Reshaping a minibinder for a dynein light chain

The starting design is a 78-residue minibinder, modelled with its fourth strand paired along a strand of the target, a dynein light chain from an unclassified Amoebophrya. Every structure and binding effect described here is predicted by computation, not measured.

Target sequence: MASKALPANIKKAMQKALVKTTDMSPEQEQEVVDCIVGVIDKQTGPEGLNIEPAAKAIKDALDKSYGAQWHCIMGKGFSYDVTAQTGSLMFVFYQGEIAVLVFKC

Starting design: MRIPVPKGARVIIRPEEGVLKIYVIEEGEEEPELIAVAIINPSALELVKPPEPEPDYVVITEENFERLKNGEEVEITN

The backbones of binder Ile35, Val37 and Ile39 hydrogen-bond to target Lys76, Met74 and Cys72, while binder Leu34, Val37 and Ile39 lean on a target helix that includes Ile51 through Lys59. Each design below makes its swaps in the binder and is compared with the reference, the best design so far.

What does R2H + A38S do to the starting design? Binder Arg2 makes a backbone hydrogen bond with target Ser79, and binder Ala38 rests against target Ile73.

Result: The pair is expected to reduce affinity, and the binder cannot be placed with confidence. A polar serine may suit greasy Ile73 poorly, but either swap could be responsible.

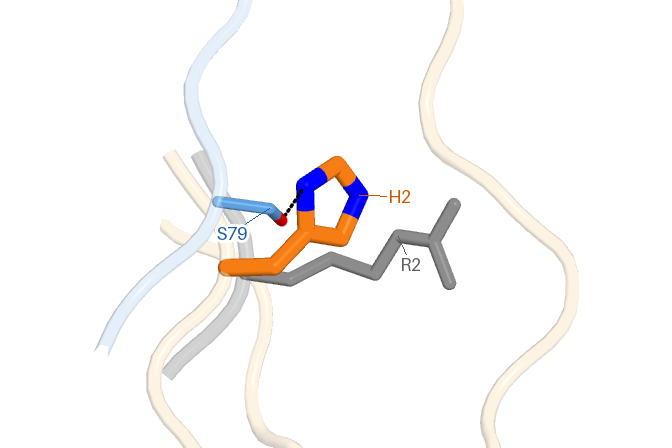
R2H near target Ser79, with the old side chain gray, the new one orange and target residues blue. Each close-up shows one of several predicted models, with close polar atoms joined by dashes; only those that persist from model to model count as bonds in the text.

What about A36I + K49H? Binder Ala36 only grazes target Ile51, Met74 and Gly75, and binder Lys49 has no lasting contact.

Result: These swaps are expected to enhance affinity, and this design becomes the reference. Ile36 settles against target Gly75 and Phe78, His49 brushes target Asp81, and binder Ile35 gains side contact with target Lys76. Isoleucine plausibly fills space that alanine leaves open, though the two swaps share the credit.

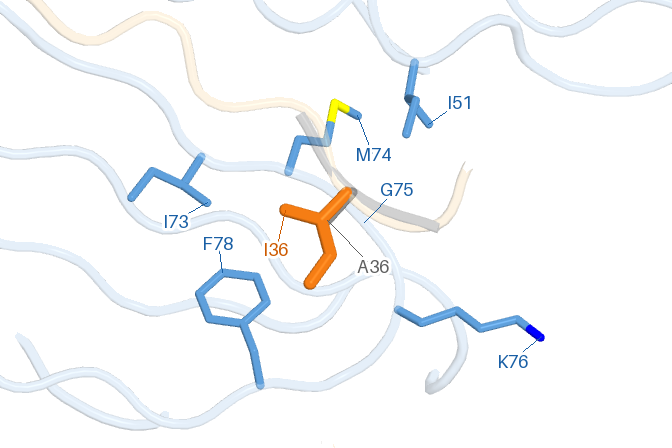
A36I among target Ile51, Gly75, Phe78 and their neighbours.

How does V37D + P50A fare? Binder Val37 touches target Ile51 and Glu52 and pairs with the Met74 backbone; binder Pro50 makes no steady contact.

Result: The design is expected to reduce affinity sharply, and no reliable pose emerges. Aspartate would put negative charge between a hydrocarbon side chain and another acid, making it the likelier culprit.

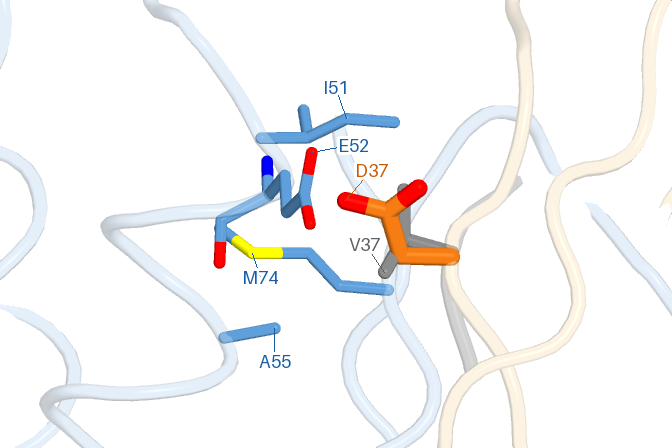
V37D laid onto the reference pose, beside target Ile51, Glu52, Ala55 and Met74.

What follows from V19R + K21R + A38V? Binder Val19 skims target Glu52 and Lys56, Lys21 forms a salt bridge with Glu52, and Ala38 meets target Ile73.

Result: Together they are expected to reduce affinity, leaving the binding pose uncertain. Arg21 keeps the positive charge, so added bulk at 19 or 38 seems a more natural suspect.

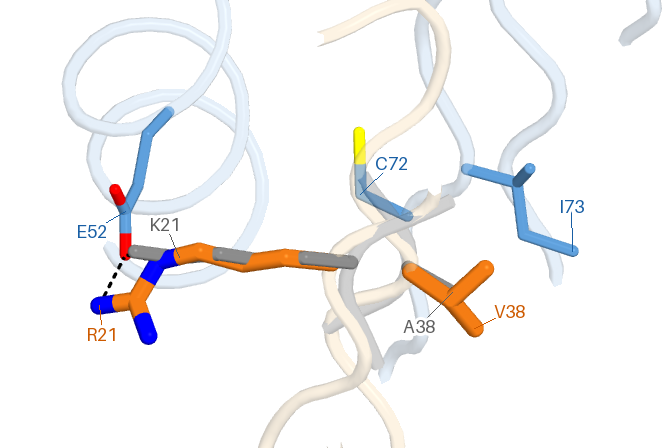
K21R and A38V with target Glu52, Cys72 and Ile73.

How does the interface respond to R2F + L34Q + P50T? Binder Arg2 bonds to the target's Ser79 backbone, Leu34 lies against target Ile51, and Pro50 has no regular partner.

Result: This set is expected to reduce affinity. Phe2 only brushes target Phe78 and Ser79, Gln34 only grazes Ile51 and Glu52, and Thr50 stays uninvolved. Binder Val48 moves against target Asp81, but Pro4 and Ile35 lose packing with target Gly77 and Lys76. That end of the interface appears to loosen.

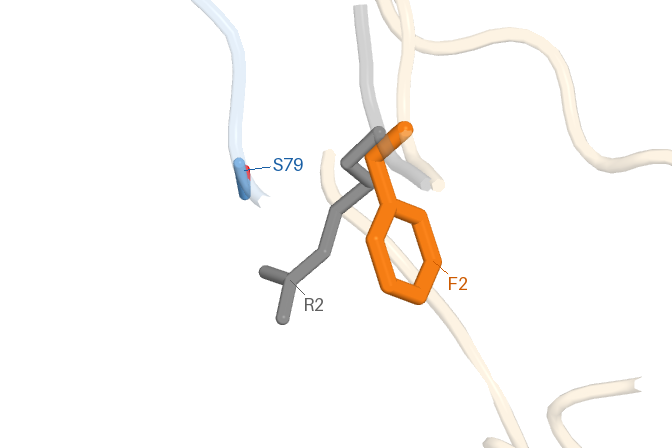
R2F next to target Ser79.

What happens with K21H + A38R? Binder Lys21 pairs its charge with target Glu52, and Ala38 sits on target Ile73.

Result: The swaps are expected to reduce affinity greatly, with no trustworthy placement. Mostly neutral histidine probably forfeits the salt bridge, while arginine brings length and charge to a nonpolar contact.

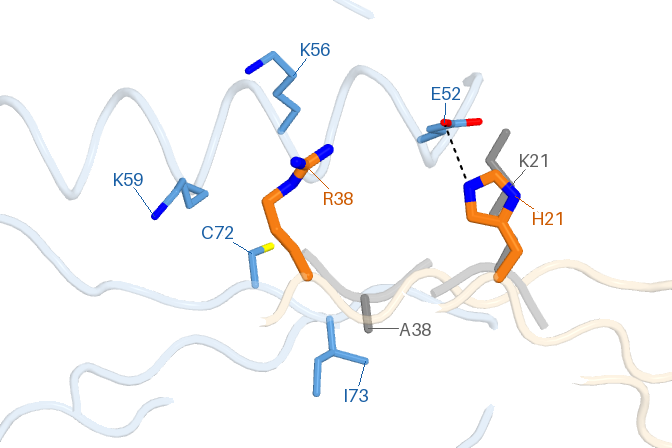
A38R and K21H with target Glu52, Lys56, Lys59, Cys72 and Ile73.

Where does R2E + L34Y + I36L lead? Binder Arg2 bonds to target Ser79, Leu34 contacts target Ile51, and Ile36 covers target Gly75 and Phe78.

Result: This combination is expected to reduce affinity by a wide margin, and its pose is unresolved. A reversed charge, a bulky ring and altered branching arrive together, so the cause cannot be singled out.

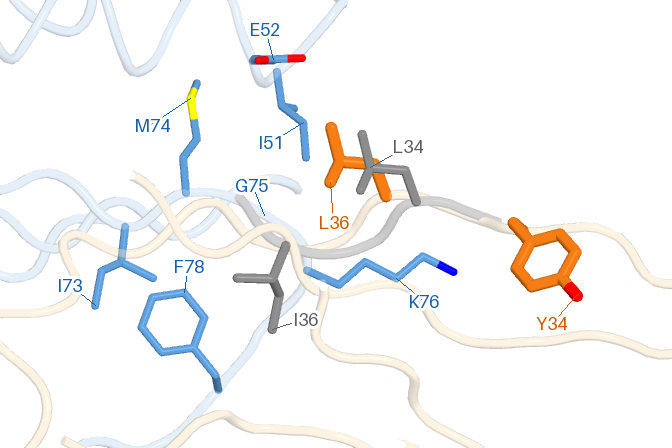
I36L and L34Y laid onto the reference pose, near target Ile51, Gly75 and Phe78.

What is the effect of E16K + L34W? Binder Glu16 lies near the like charge of target Glu52, and Leu34 nestles against target Ile51.

Result: They are expected to reduce affinity steeply, and the model finds no dependable pose. Lys16 should remove a repulsion, which suggests that tryptophan is too large for position 34.

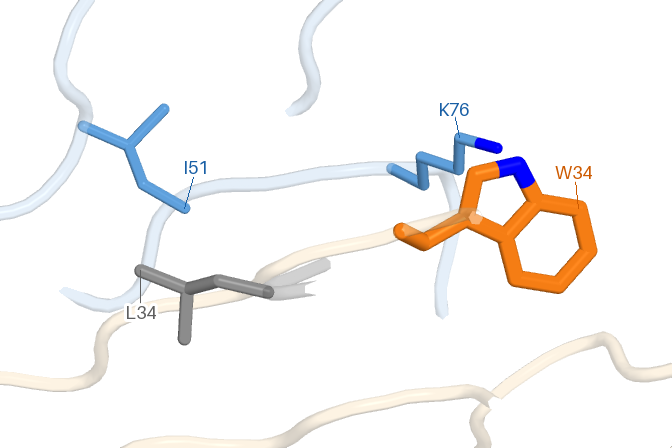
L34W laid onto the reference pose, with target Ile51 and Lys76.

What comes of V19K + V48S? Binder Val19 lightly touches target Glu52 and Lys56, and Val48 just reaches target Asp81.

Result: Affinity is expected to stay about the same, and the reference is kept. Lys19 forms a salt bridge with Glu52, Ser48 still grazes Asp81, and binder Ala44 meets target Phe103. The new bridge may add little because Lys21 already serves that acid.

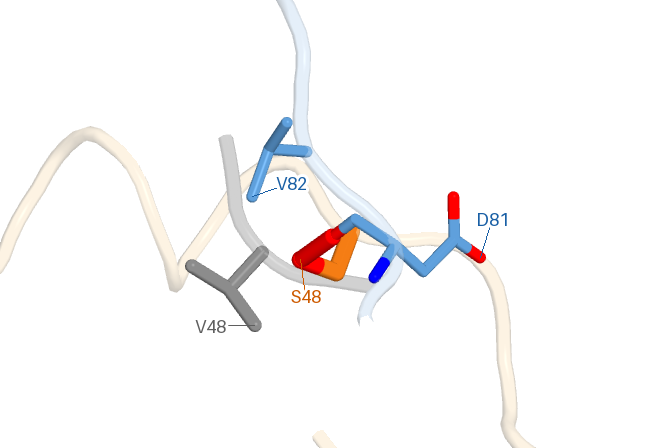
V48S beside target Asp81 and Val82.

What changes with K21R + I39M + P51L? Binder Lys21 bridges to target Glu52. Ile39 lies on target Ala55, Lys56 and Lys59 and bonds to the Cys72 backbone, while binder Pro51 makes no consistent contact.

Result: The trio is expected to enhance affinity greatly and is carried forward as the reference. Arg21 keeps the salt bridge, Met39 adds Glu52 to the old contacts, and Leu51 lies across target Ser79, Tyr80 and Asp81. Binder Leu47 gains target Phe103, Val48 and His49 gain target Val82, and Glu16 is no longer close to Glu52. Replacing the rigid proline may let this loop settle onto the target, though no swap is tested alone.

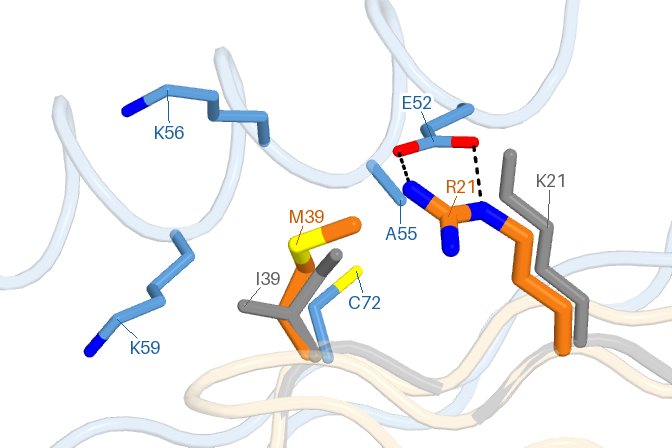
I39M and K21R with target Glu52, Ala55, Lys56, Lys59 and Cys72.

How does I36A + V37Y + L47I compare? Binder Ile36 contacts target Gly75 and Phe78, and Val37 contacts target Ile51, Glu52 and the Met74 backbone. Binder Leu47 bonds to the target's Thr83 backbone and nestles among Thr83, Phe103 and Cys105.

Result: These swaps are expected to reduce affinity severely, and the pose becomes doubtful. The starting design docks with Ala36, so crowding by Tyr37 or the different shape of Ile47 probably contributes.

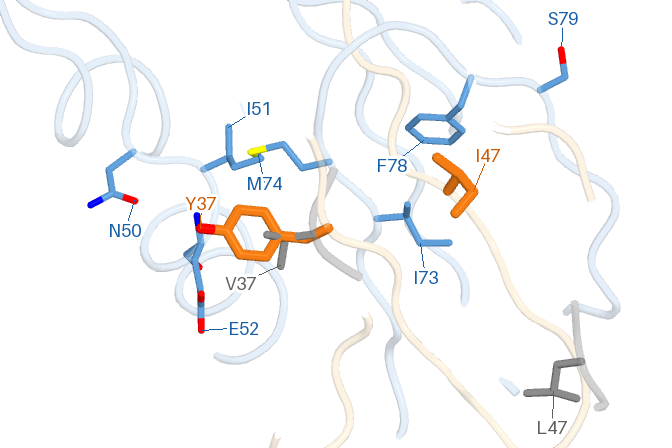
V37Y and L47I laid onto the reference pose, with target residues including Ile51, Glu52, Met74 and Phe78.

What does E30T + A38V bring? Binder Glu30 has no stable contact, and Ala38 touches target Ile73.

Result: The design is expected to reduce affinity. Thr30 stays off the interface, Val38 still meets Ile73, and binder Met1 and Met39 gain contact with target Ile73 and Cys72 respectively. The contacts do not explain the loss, though valine may be a tight fit.

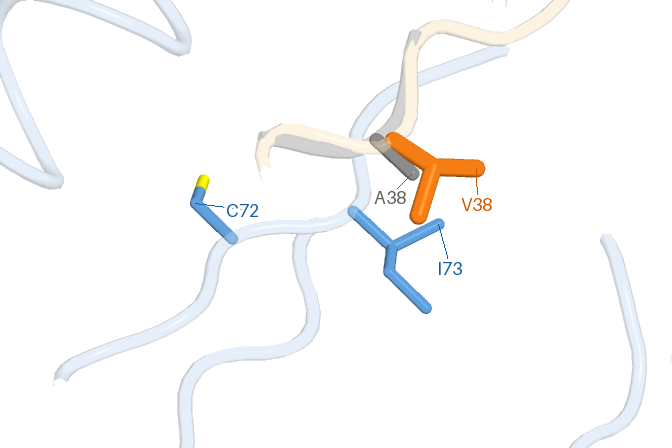
A38V beside target Cys72 and Ile73.

And V5A + A44R? Binder Val5 has no persistent contact, and Ala44 only skims target His71.

Result: This pair is expected to reduce affinity substantially. Ala5 remains uninvolved, while Arg44 hydrogen-bonds to target Gln69 and touches Cys105. Binder Pro4 and Val48 gain target Lys76 and Asp81, but Leu47 loses its hold on target Thr83 and Phe103. The long arginine seems to dislodge a more valuable anchor.

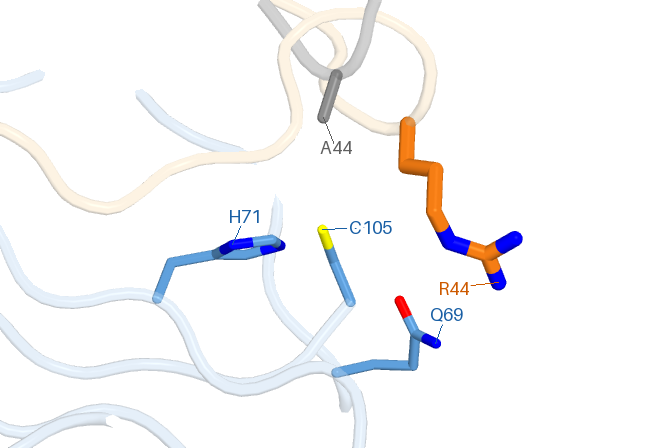
A44R with target Gln69, His71 and Cys105.

How does I35E + I36W + M39E turn out? Binder Ile35 bonds to the target's Lys76 backbone, Ile36 covers target Gly75 and Phe78, and Met39 spans the target helix while bonding to Cys72.

Result: The set is expected to reduce affinity drastically, with no credible pose. Despite the target lysines nearby, Glu39 would trade nonpolar packing for a charge near Glu52, and Trp36 may overfill its space.

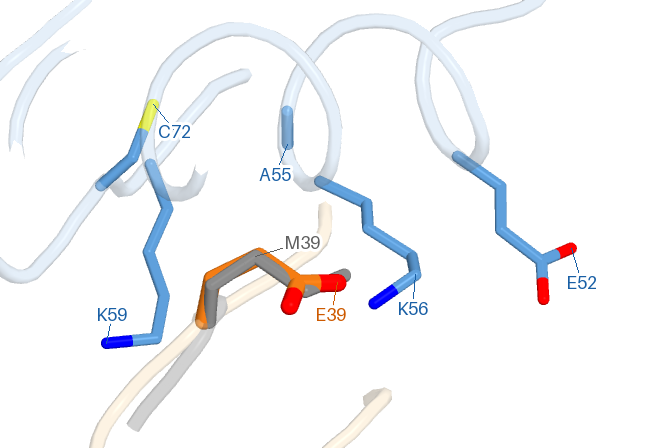
M39E with target Glu52, Ala55, Lys56, Lys59 and Cys72.

What about R21Y + V37L + A38Y? Binder Arg21 bridges to target Glu52, Val37 meets target Ile51, Glu52 and Met74, and Ala38 rests on target Ile73.

Result: They are expected to reduce affinity heavily, and the binder's position is unclear. Tyrosine cannot form the salt bridge, and larger side chains at 37 and 38 may push the paired strands apart.

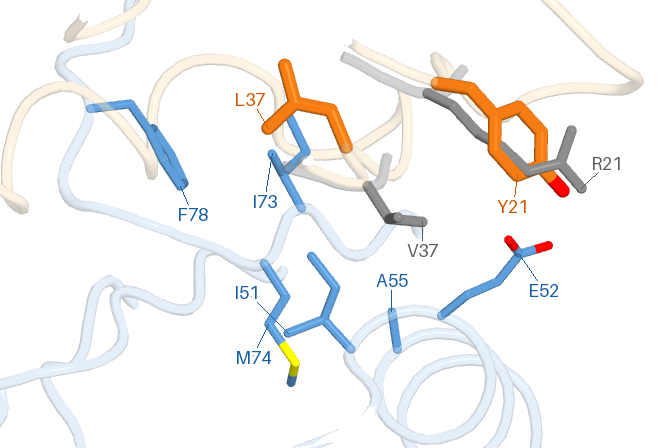
R21Y and V37L laid onto the reference pose, near target Ile51, Glu52, Ala55 and Met74.

What does R2K + I40L do? Binder Arg2 rests on target Ser79 and bonds to its backbone, and Ile40 touches target His71.

Result: Both swaps are conservative, yet they are expected to reduce affinity by a large amount. Lys2 keeps the backbone bond but loses the packing, and Leu40 touches Ile73 as well as His71. Such small shifts do not explain the size of the drop.

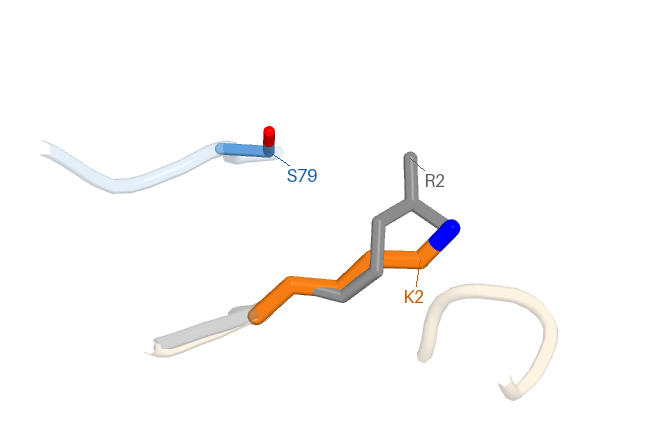
R2K beside target Ser79.

The best design overall carries A36I + K49H + K21R + I39M + P51L. It is expected to enhance affinity greatly over the starting design, and its interface is modelled with confidence.

Final design: MRIPVPKGARVIIRPEEGVLRIYVIEEGEEEPELIIVAMINPSALELVHPLEPEPDYVVITEENFERLKNGEEVEITN

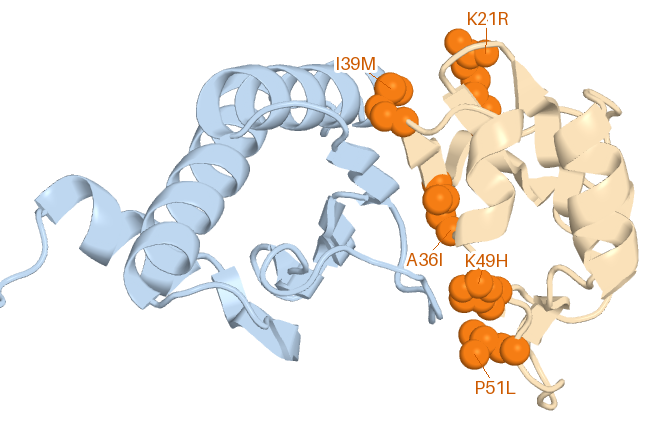
The final complex, with the target pale blue, the binder pale orange and side chains that differ from the start as orange spheres.

For this target, the predictions favor a binder strand paired with target Cys72, Met74 and Lys76 and lined with well-fitted nonpolar side chains: Leu34 and Val37 against target Ile51, Ile36 over Gly75 and Phe78, small Ala38 on Ile73, and Met39 along the helix. They also favor a positive residue at binder position 21 facing target Glu52, and keeping Arg2 by Ser79 and Ile40 by His71. A second patch extends the interface, with binder Leu47 against target Thr83, Phe103 and Cys105, His49 hydrogen-bonded to Asp81 and Thr83, and Leu51 over Ser79 to Asp81.

Most swaps come in groups, so the warnings are inferences. The predictions argue against aromatic rings at binder positions 34 and 36 to 38, acids at 37 or 39, replacing Ala38, and a long side chain at 44 that gains contacts at the expense of Leu47.